The target is a DUF3303 domain-containing protein from a Candidatus Bathyarchaeota archaeon.

Target sequence: MKWIAFWDMTPTDMDINLEKYKELLAAREKKDPRFPLKPLSDNYAFPGEYRGFILYGDETTDEQLMNIAYHFKDTMNWTFEPIVTAAKTIEAYMKMKK

Starting nanobody, numbered sequentially along the chain: QVQLVESGGGSVQAGGSLRLSCAASGSTSSLSRLGWFRQAPGKEREGVAALYRSLDMKYYANSVKGRFTVSLDNAKNTVYLQMNSLKPEDTALYYCAATSRFVGLLLDPEEYDYWGQGTQVTVSA

Predicted complex (target, then binder):
């Protein structure tokens, strides 16, 4: 299962979230199994906003995603949505069509 | 497009010091991470030290912690590697590398898009 992860914060939390992000990057360098090693995408931000998204691949577990969210528990909101390719949705539709 | 040119390599006795420089040119404003890698004969390329340009966060291989320092001069678009207390095991071809990506392991050579030609460092016993 692949995921899109949205992050969203208030502007006043930017500095504390940069420090928490440094902690997450340091844990990644140590290959801490609580967190994914490599996202499927870069980390993107919407211009002029304090929110963005990252894609995670099939190797990332739901437990790892929860650990990211709770690492930022007081200062950032995270939402995780499952994603599939459009080709997979078309294939499933064609199989069910009468 | 980014070009990276290393300099400062050479021969030194064990316990000595060298300072490597890497001048970046071209579309350097897009670079988010820069670092140093090395390859000894018969070995795979390995990460030595790297940094996040905007976060002022640095990372070192365990074998060089406390001896090597990576730094960036943004005005000159130049990344440095200060190598102190050099050991024969540090003998290698040293590469500068850079990427526009903000994710992936900082010391993983597969995460880097731009590479210099390398500068030789030889440490004699």
């Amino acid at each position: 299962m692949k995921w899109i992860a949205f992050w969203d914060m208030t502007p006043t939390d930017m500095d504390i979230n940069l420090e928490k992000y440094k902690e997450l990057l340091a844990a990644r360098e140590k290959k801490d199994p609580r967190f994914p090693l490599k996202p499927l995408s870069d980390n993107y931000a919407f211009p002029g906003e304090y929110r963005g998204f990252i894609l995670y691949g099939d190797e990332t577990t739901d437990e790892q995603l929860m650990n990211i969210a709770y690492h930022f528990k007081d200062t950032m909101n995270w939402t995780f949505e499952p994603i599939v390719t459009a080709a997979k949705t078309i294939e499933a539709y064609m199989k069910m069509k009468k | 497009q980014v070009q990276l040119v290393e300099s400062g390599g050479g021969s030194v006795q064990a316990g000595g010091s060298l300072r490597l420089s890497c001048a970046a040119s071209g579309s350097t404003s897009s670079l988010s991470r820069l670092g140093w890698f090395r390859q000894a004969p018969g070995k795979e390329r390995e990460g030595v030290a790297a940094l996040y340009r905007s976060l002022d966060m640095k990372y070192y291989a365990n074998s060089v912690k406390g001896r090597f320092t990576v730094s960036l001069d943004n005005a000159k678009n130049t990344v440095y590697l200060q190598m102190n207390s050099l050991k024969p095991e540090d003998t290698a071809l040293y590469y500068c590398a850079a990427t526009s990506r903000f994710v992936g392991l900082l010391l993983d050579p597969e995460e880097y898009d731009y590479w210099g030609q390398g500068t030789q460092v030889t440490v004699s016993a």

Every structure and outcome here was computed, and none was measured.

## Step 1: position 101

The CDR3 mutation p.Arg101Ser was predicted to boost binding. Arginine had only grazed the target's Asp42, whereas the smaller serine settled against it, perhaps because it fitted the space more easily. Nearby, the binder's Val103 shifted from target Pro39 to Lys38. This design became the reference.

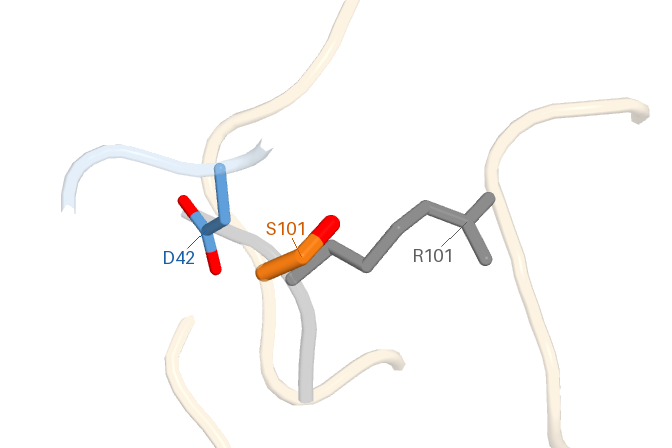
p.Arg101Ser beside target Asp42, with the old side chain in gray, the new one in orange and the target in blue. These views use one predicted model apiece and draw its polar contacts as dashes; the description keeps to bonds found in a majority of the models.

## Step 2: position 106

With p.Leu106Phe in CDR3, predicted binding diminished sharply. Phenylalanine kept the backbone hydrogen bond to target Glu29 and leaned against that residue, but the binder's Tyr52 lost its hydrogen bonds to Arg28 and Glu29. The ring may have disturbed its neighbors, and Leu106 stayed.

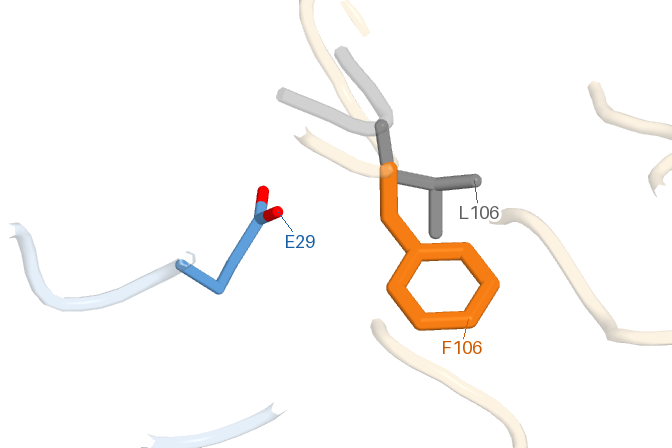
p.Leu106Phe near target Glu29.

## Step 3: positions 52 and 107

Together, p.Tyr52Arg + p.Leu107Ser were predicted to boost binding. In CDR2, arginine preserved tyrosine's contact with target Leu25 but gave up its hydrogen bonds to Arg28 and Glu29. In CDR3, where leucine had hardly reached Glu29, serine hydrogen-bonded to it through both backbone and side chain. A hydroxyl suits a carboxylate, although neither mutation could be credited alone. Both entered the reference.

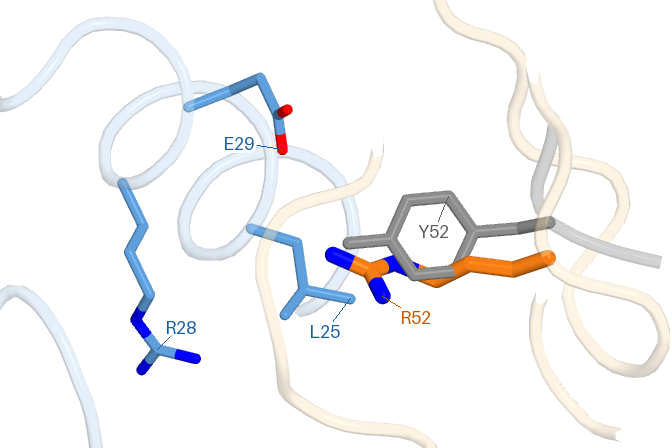
p.Tyr52Arg with target Leu25, Arg28 and Glu29.

## Step 4: positions 105 and 107

The CDR3 pair p.Leu105Gly + p.Ser107Tyr greatly diminished predicted binding and was dropped. Leucine had rested against target Arg28, Glu29 and Leu37, while glycine, lacking a side chain, only brushed Glu29. Tyrosine kept the backbone bond to Glu29 but replaced serine's side-chain bond with simple contact.

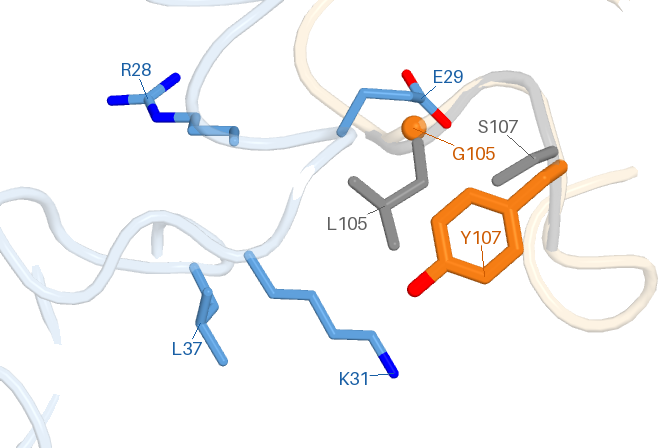
p.Leu105Gly + p.Ser107Tyr among target Arg28, Glu29, Lys31 and Leu37.

## Step 5: position 107

Alone, p.Ser107Tyr was predicted to diminish binding. Serine's hydrogen bonds to target Glu29 vanished, and the ring merely skimmed Glu29, Lys31 and Leu37. Ser107 was retained. The setback was smaller than in step 4, suggesting that removing the binder's Leu105 had carried its own cost.

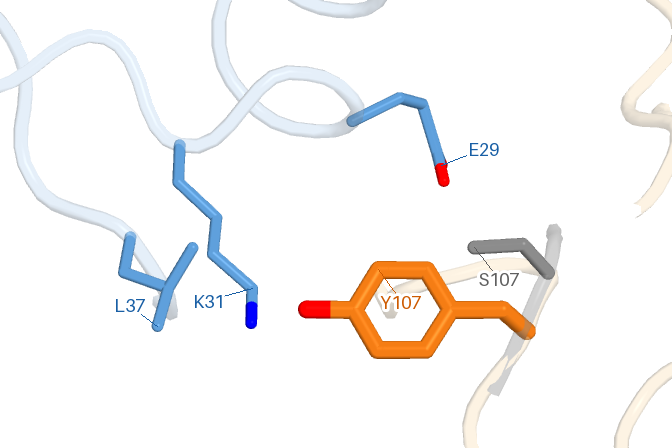
p.Ser107Tyr near target Glu29, Lys31 and Leu37.

## Step 6: positions 59 and 102

Predicted binding diminished steeply with p.Tyr59Lys + p.Phe102Trp. In CDR2, lysine added a salt bridge to the contact tyrosine had made with target Glu29. In CDR3, tryptophan still met target Tyr21 but traded Leu25 for Asn43. The binder's Ser107 also lost its backbone bond to Glu29. Either mutation could have been responsible, and neither was kept.

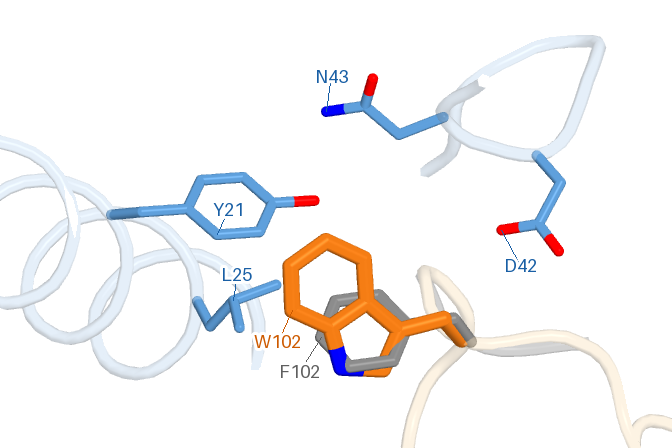
p.Phe102Trp with target Tyr21, Leu25, Asp42 and Asn43.

## Step 7: position 52

A large drop in predicted binding followed p.Arg52Met. Methionine touched target Leu25 as arginine had, but the binder's Leu55 lost contact with Leu18, and its Phe102 with Leu25. Arginine, which remained, may help position these neighbors or offer a useful charge near Glu29.

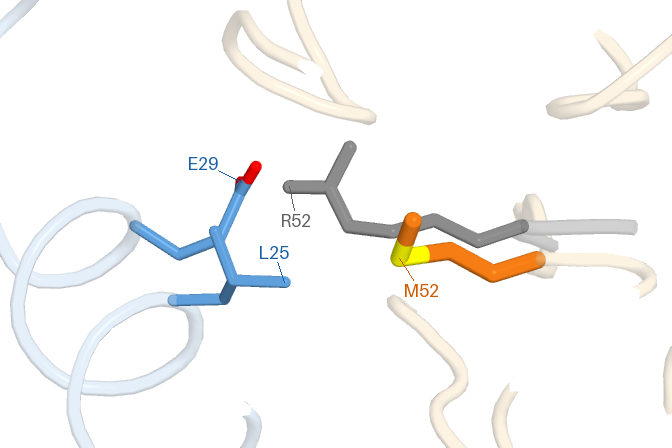
p.Arg52Met beside target Leu25 and Glu29.

## Step 8: position 55

In CDR2, p.Leu55Asn was predicted to diminish binding severely and was discarded. Leucine had lain against Leu18 and Lys22 on a target helix. With asparagine, the complex could not be modelled reliably, so any explanation is tentative, but a short polar group would cover that largely hydrocarbon surface poorly.

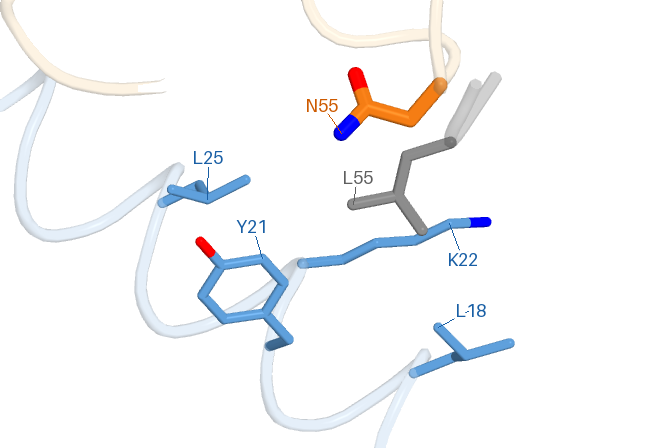
p.Leu55Asn with target Leu18, Tyr21, Lys22 and Leu25.

## Step 9: position 55

p.Leu55Tyr left predicted binding essentially unchanged. Tyrosine extended leucine's footprint to target Tyr21 and Leu25 and made hydrogen bonds with Leu18 and Lys22. The position seemed to accept either large hydrophobic side chain, with no reward for the extra contacts. The reference kept leucine.

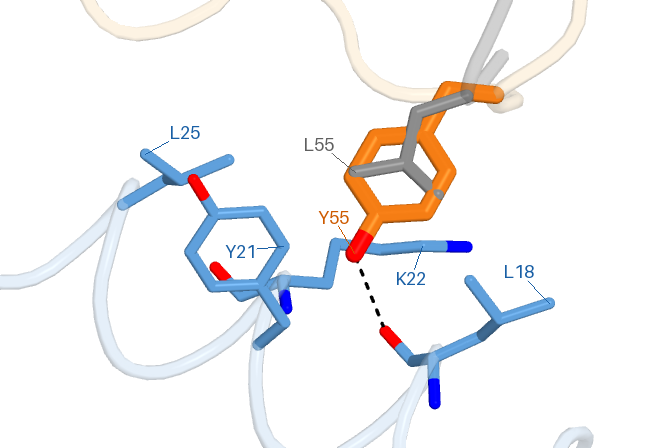
p.Leu55Tyr with target Leu18, Tyr21, Lys22 and Leu25.

## Step 10: positions 102 and 106

The combination p.Phe102Gly + p.Leu106Ile was predicted to diminish binding substantially. Glycine held the backbone bond to target Asp42 but left Tyr21 and Leu25 without the phenyl ring. Isoleucine kept its backbone bond to Glu29 and added contact there. Losing the ring was a plausible but unisolated cause, and both mutations were set aside.

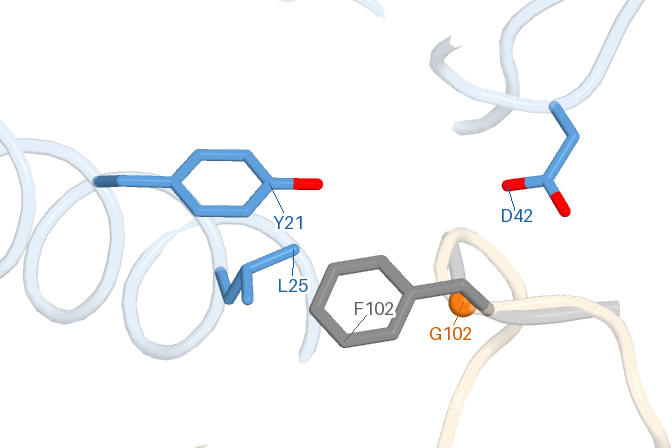
p.Phe102Gly with target Tyr21, Leu25 and Asp42.

## Step 11: position 102

On its own, p.Phe102Lys diminished predicted binding by a wide margin. No trustworthy binding arrangement emerged, leaving the new contacts unknown. A charged amine was probably a poor substitute for a ring against the target's hydrophobic Tyr21 and Leu25. Phenylalanine stayed.

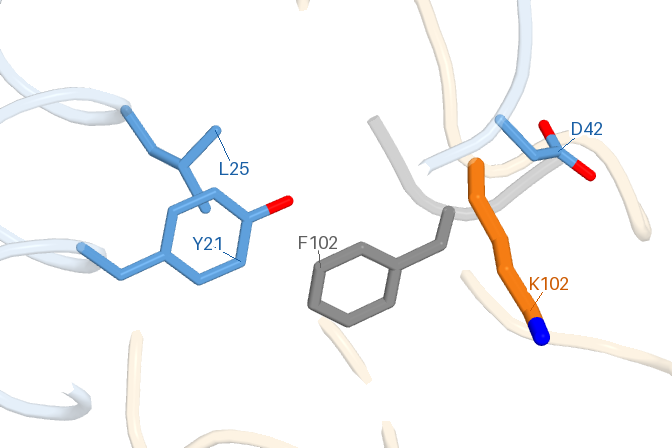
p.Phe102Lys with target Tyr21, Leu25 and Asp42.

## Step 12: positions 57 and 107

p.Met57Leu + p.Ser107Leu were predicted to diminish binding and went no further. In CDR2, leucine touched target Lys22 and Leu25, where methionine had touched Leu25 and Ala26. Restoring Leu107 removed the hydrogen bonds to Glu29. That echoed step 5, although the change at 57 may also have contributed.

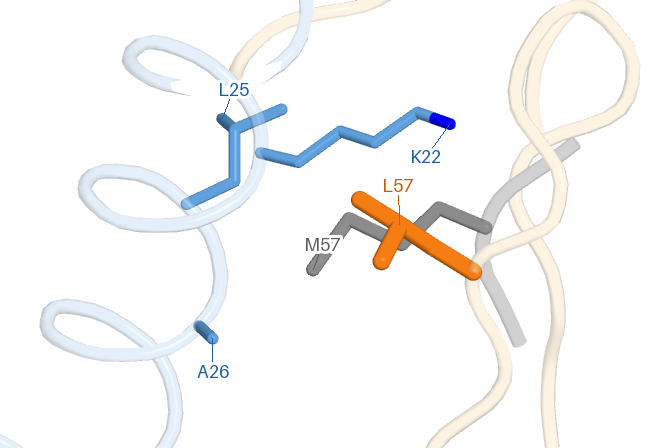
p.Met57Leu beside target Lys22, Leu25 and Ala26.

## Step 13: position 103

A boost in binding was predicted for p.Val103Glu in CDR3. Valine had contacted target Pro39, Asp42 and Asn43. The longer glutamate reached Ile54 on a target strand, hydrogen-bonded to Tyr21 and formed a salt bridge with Arg28, replacing a backbone bond to that residue. These gains apparently outweighed the nearby negative charge of Asp42, and the design became the reference.

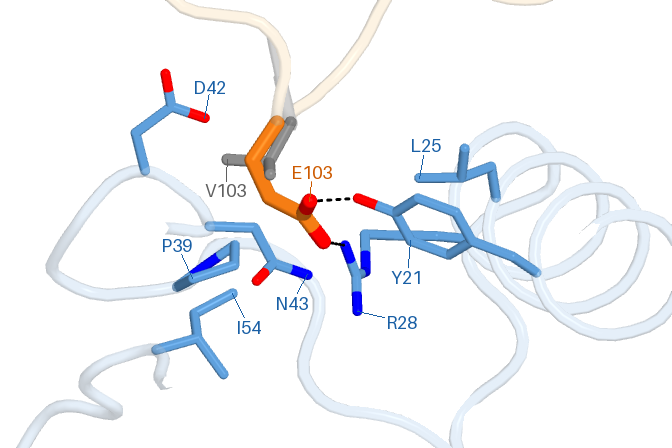
p.Val103Glu among target Tyr21, Arg28, Pro39, Asp42 and Ile54.

## Step 14: position 106

p.Leu106Lys was predicted to diminish binding markedly. Lysine retained the backbone bond to target Glu29 without forming a salt bridge, and the binder's Leu105 lost touch with Leu37. Considering step 2 as well, the retained leucine may matter for shaping CDR3, though the contacts did not establish this.

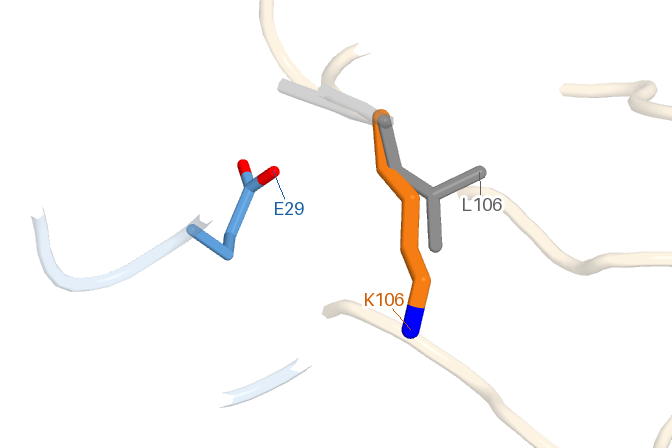
p.Leu106Lys near target Glu29.

## Step 15: position 111

Shortening a CDR3 side chain with p.Glu111Asp made little difference to predicted binding. Aspartate formed a salt bridge with target Lys38, which glutamate had scarcely contacted. Such a pair at the interface's edge may gain little over interacting with water. It was not adopted.

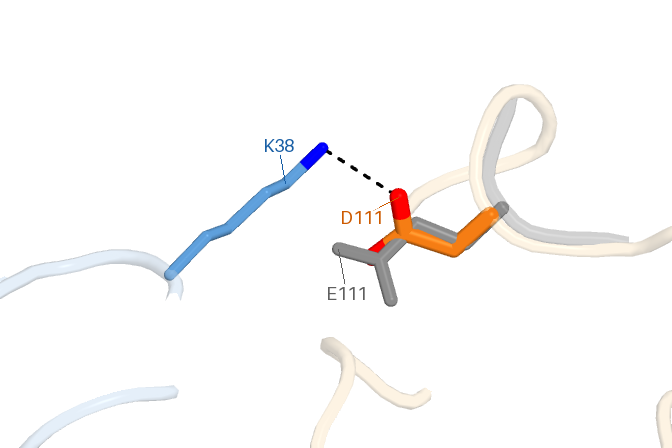
p.Glu111Asp beside target Lys38.

## Step 16: position 100

Predicted binding held steady with p.Ser100Pro in CDR3. Both residues made only glancing contact with target Asp42, and the loop appeared to tolerate proline's rigidity. The reference was unchanged.

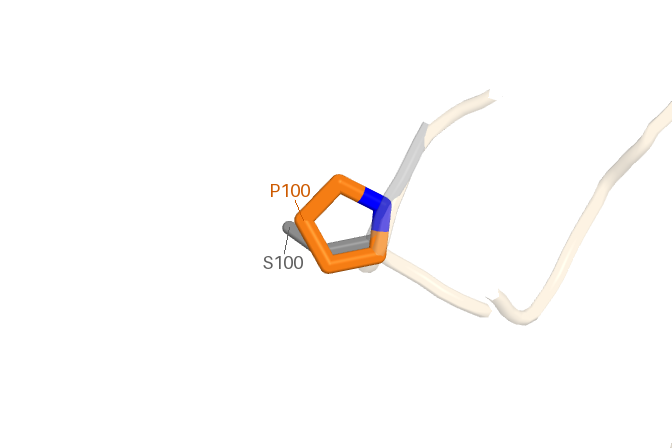
p.Ser100Pro, with no target residue close enough to be drawn.

## Step 17: positions 100 and 102

For p.Ser100His + p.Phe102Leu, predicted binding was about level with the reference. Histidine, like serine, stayed at the fringe of target Asp42. Leucine lost contact with Leu25 but preserved both the Tyr21 contact and the backbone bond to Asp42, suggesting that a nonaromatic hydrophobe could serve here. Neither was carried forward.

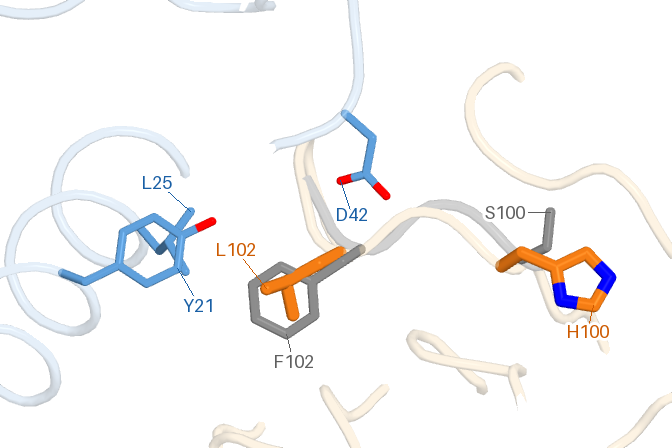
p.Ser100His + p.Phe102Leu with target Tyr21, Leu25 and Asp42.

## What the target wants

The best design came from step 13 and carried p.Tyr52Arg + p.Arg101Ser + p.Val103Glu + p.Leu107Ser. It was predicted to bind far better than the starting nanobody, with moderate confidence in the modelled interface.

Final sequence: QVQLVESGGGSVQAGGSLRLSCAASGSTSSLSRLGWFRQAPGKEREGVAALRRSLDMKYYANSVKGRFTVSLDNAKNTVYLQMNSLKPEDTALYYCAATSSFEGLLSDPEEYDYWGQGTQVTVSA

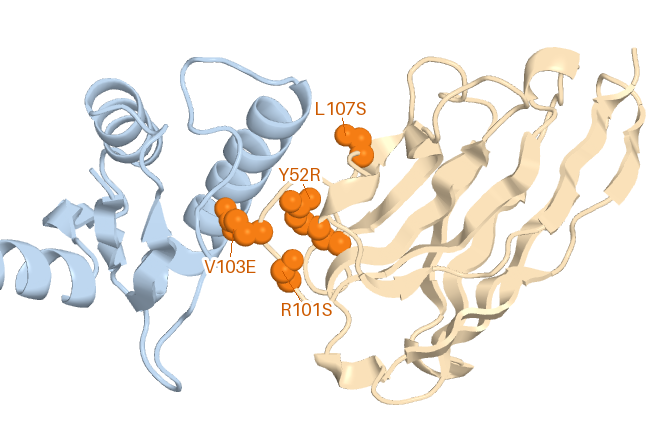
The final complex, with the target in pale blue, the binder in pale orange and the side chains that differ from the start as orange spheres.

The predictions favor hydrophobic cover for the target's helical face: leucine or tyrosine at binder position 55 against Lys22, phenylalanine or possibly leucine at 102 against Tyr21, and Leu105 against Arg28, Glu29 and Leu37. At 52, they prefer arginine to methionine beside Leu25. Met57 and Tyr59 complete this surface, though neither was varied alone.

Among polar groups, they favor Glu103 reaching the target's Arg28 and Tyr21, and Ser107 hydrogen-bonding to Glu29. Position 101 did better with serine than arginine, while 100 and 111 tolerated the changes tried.

The models argue against asparagine at 55, lysine at 102, bulky residues at 107, replacing Leu106, and probably glycine at 102 or 105. An added contact or salt bridge was not enough by itself to boost predicted binding, particularly when existing interactions were lost.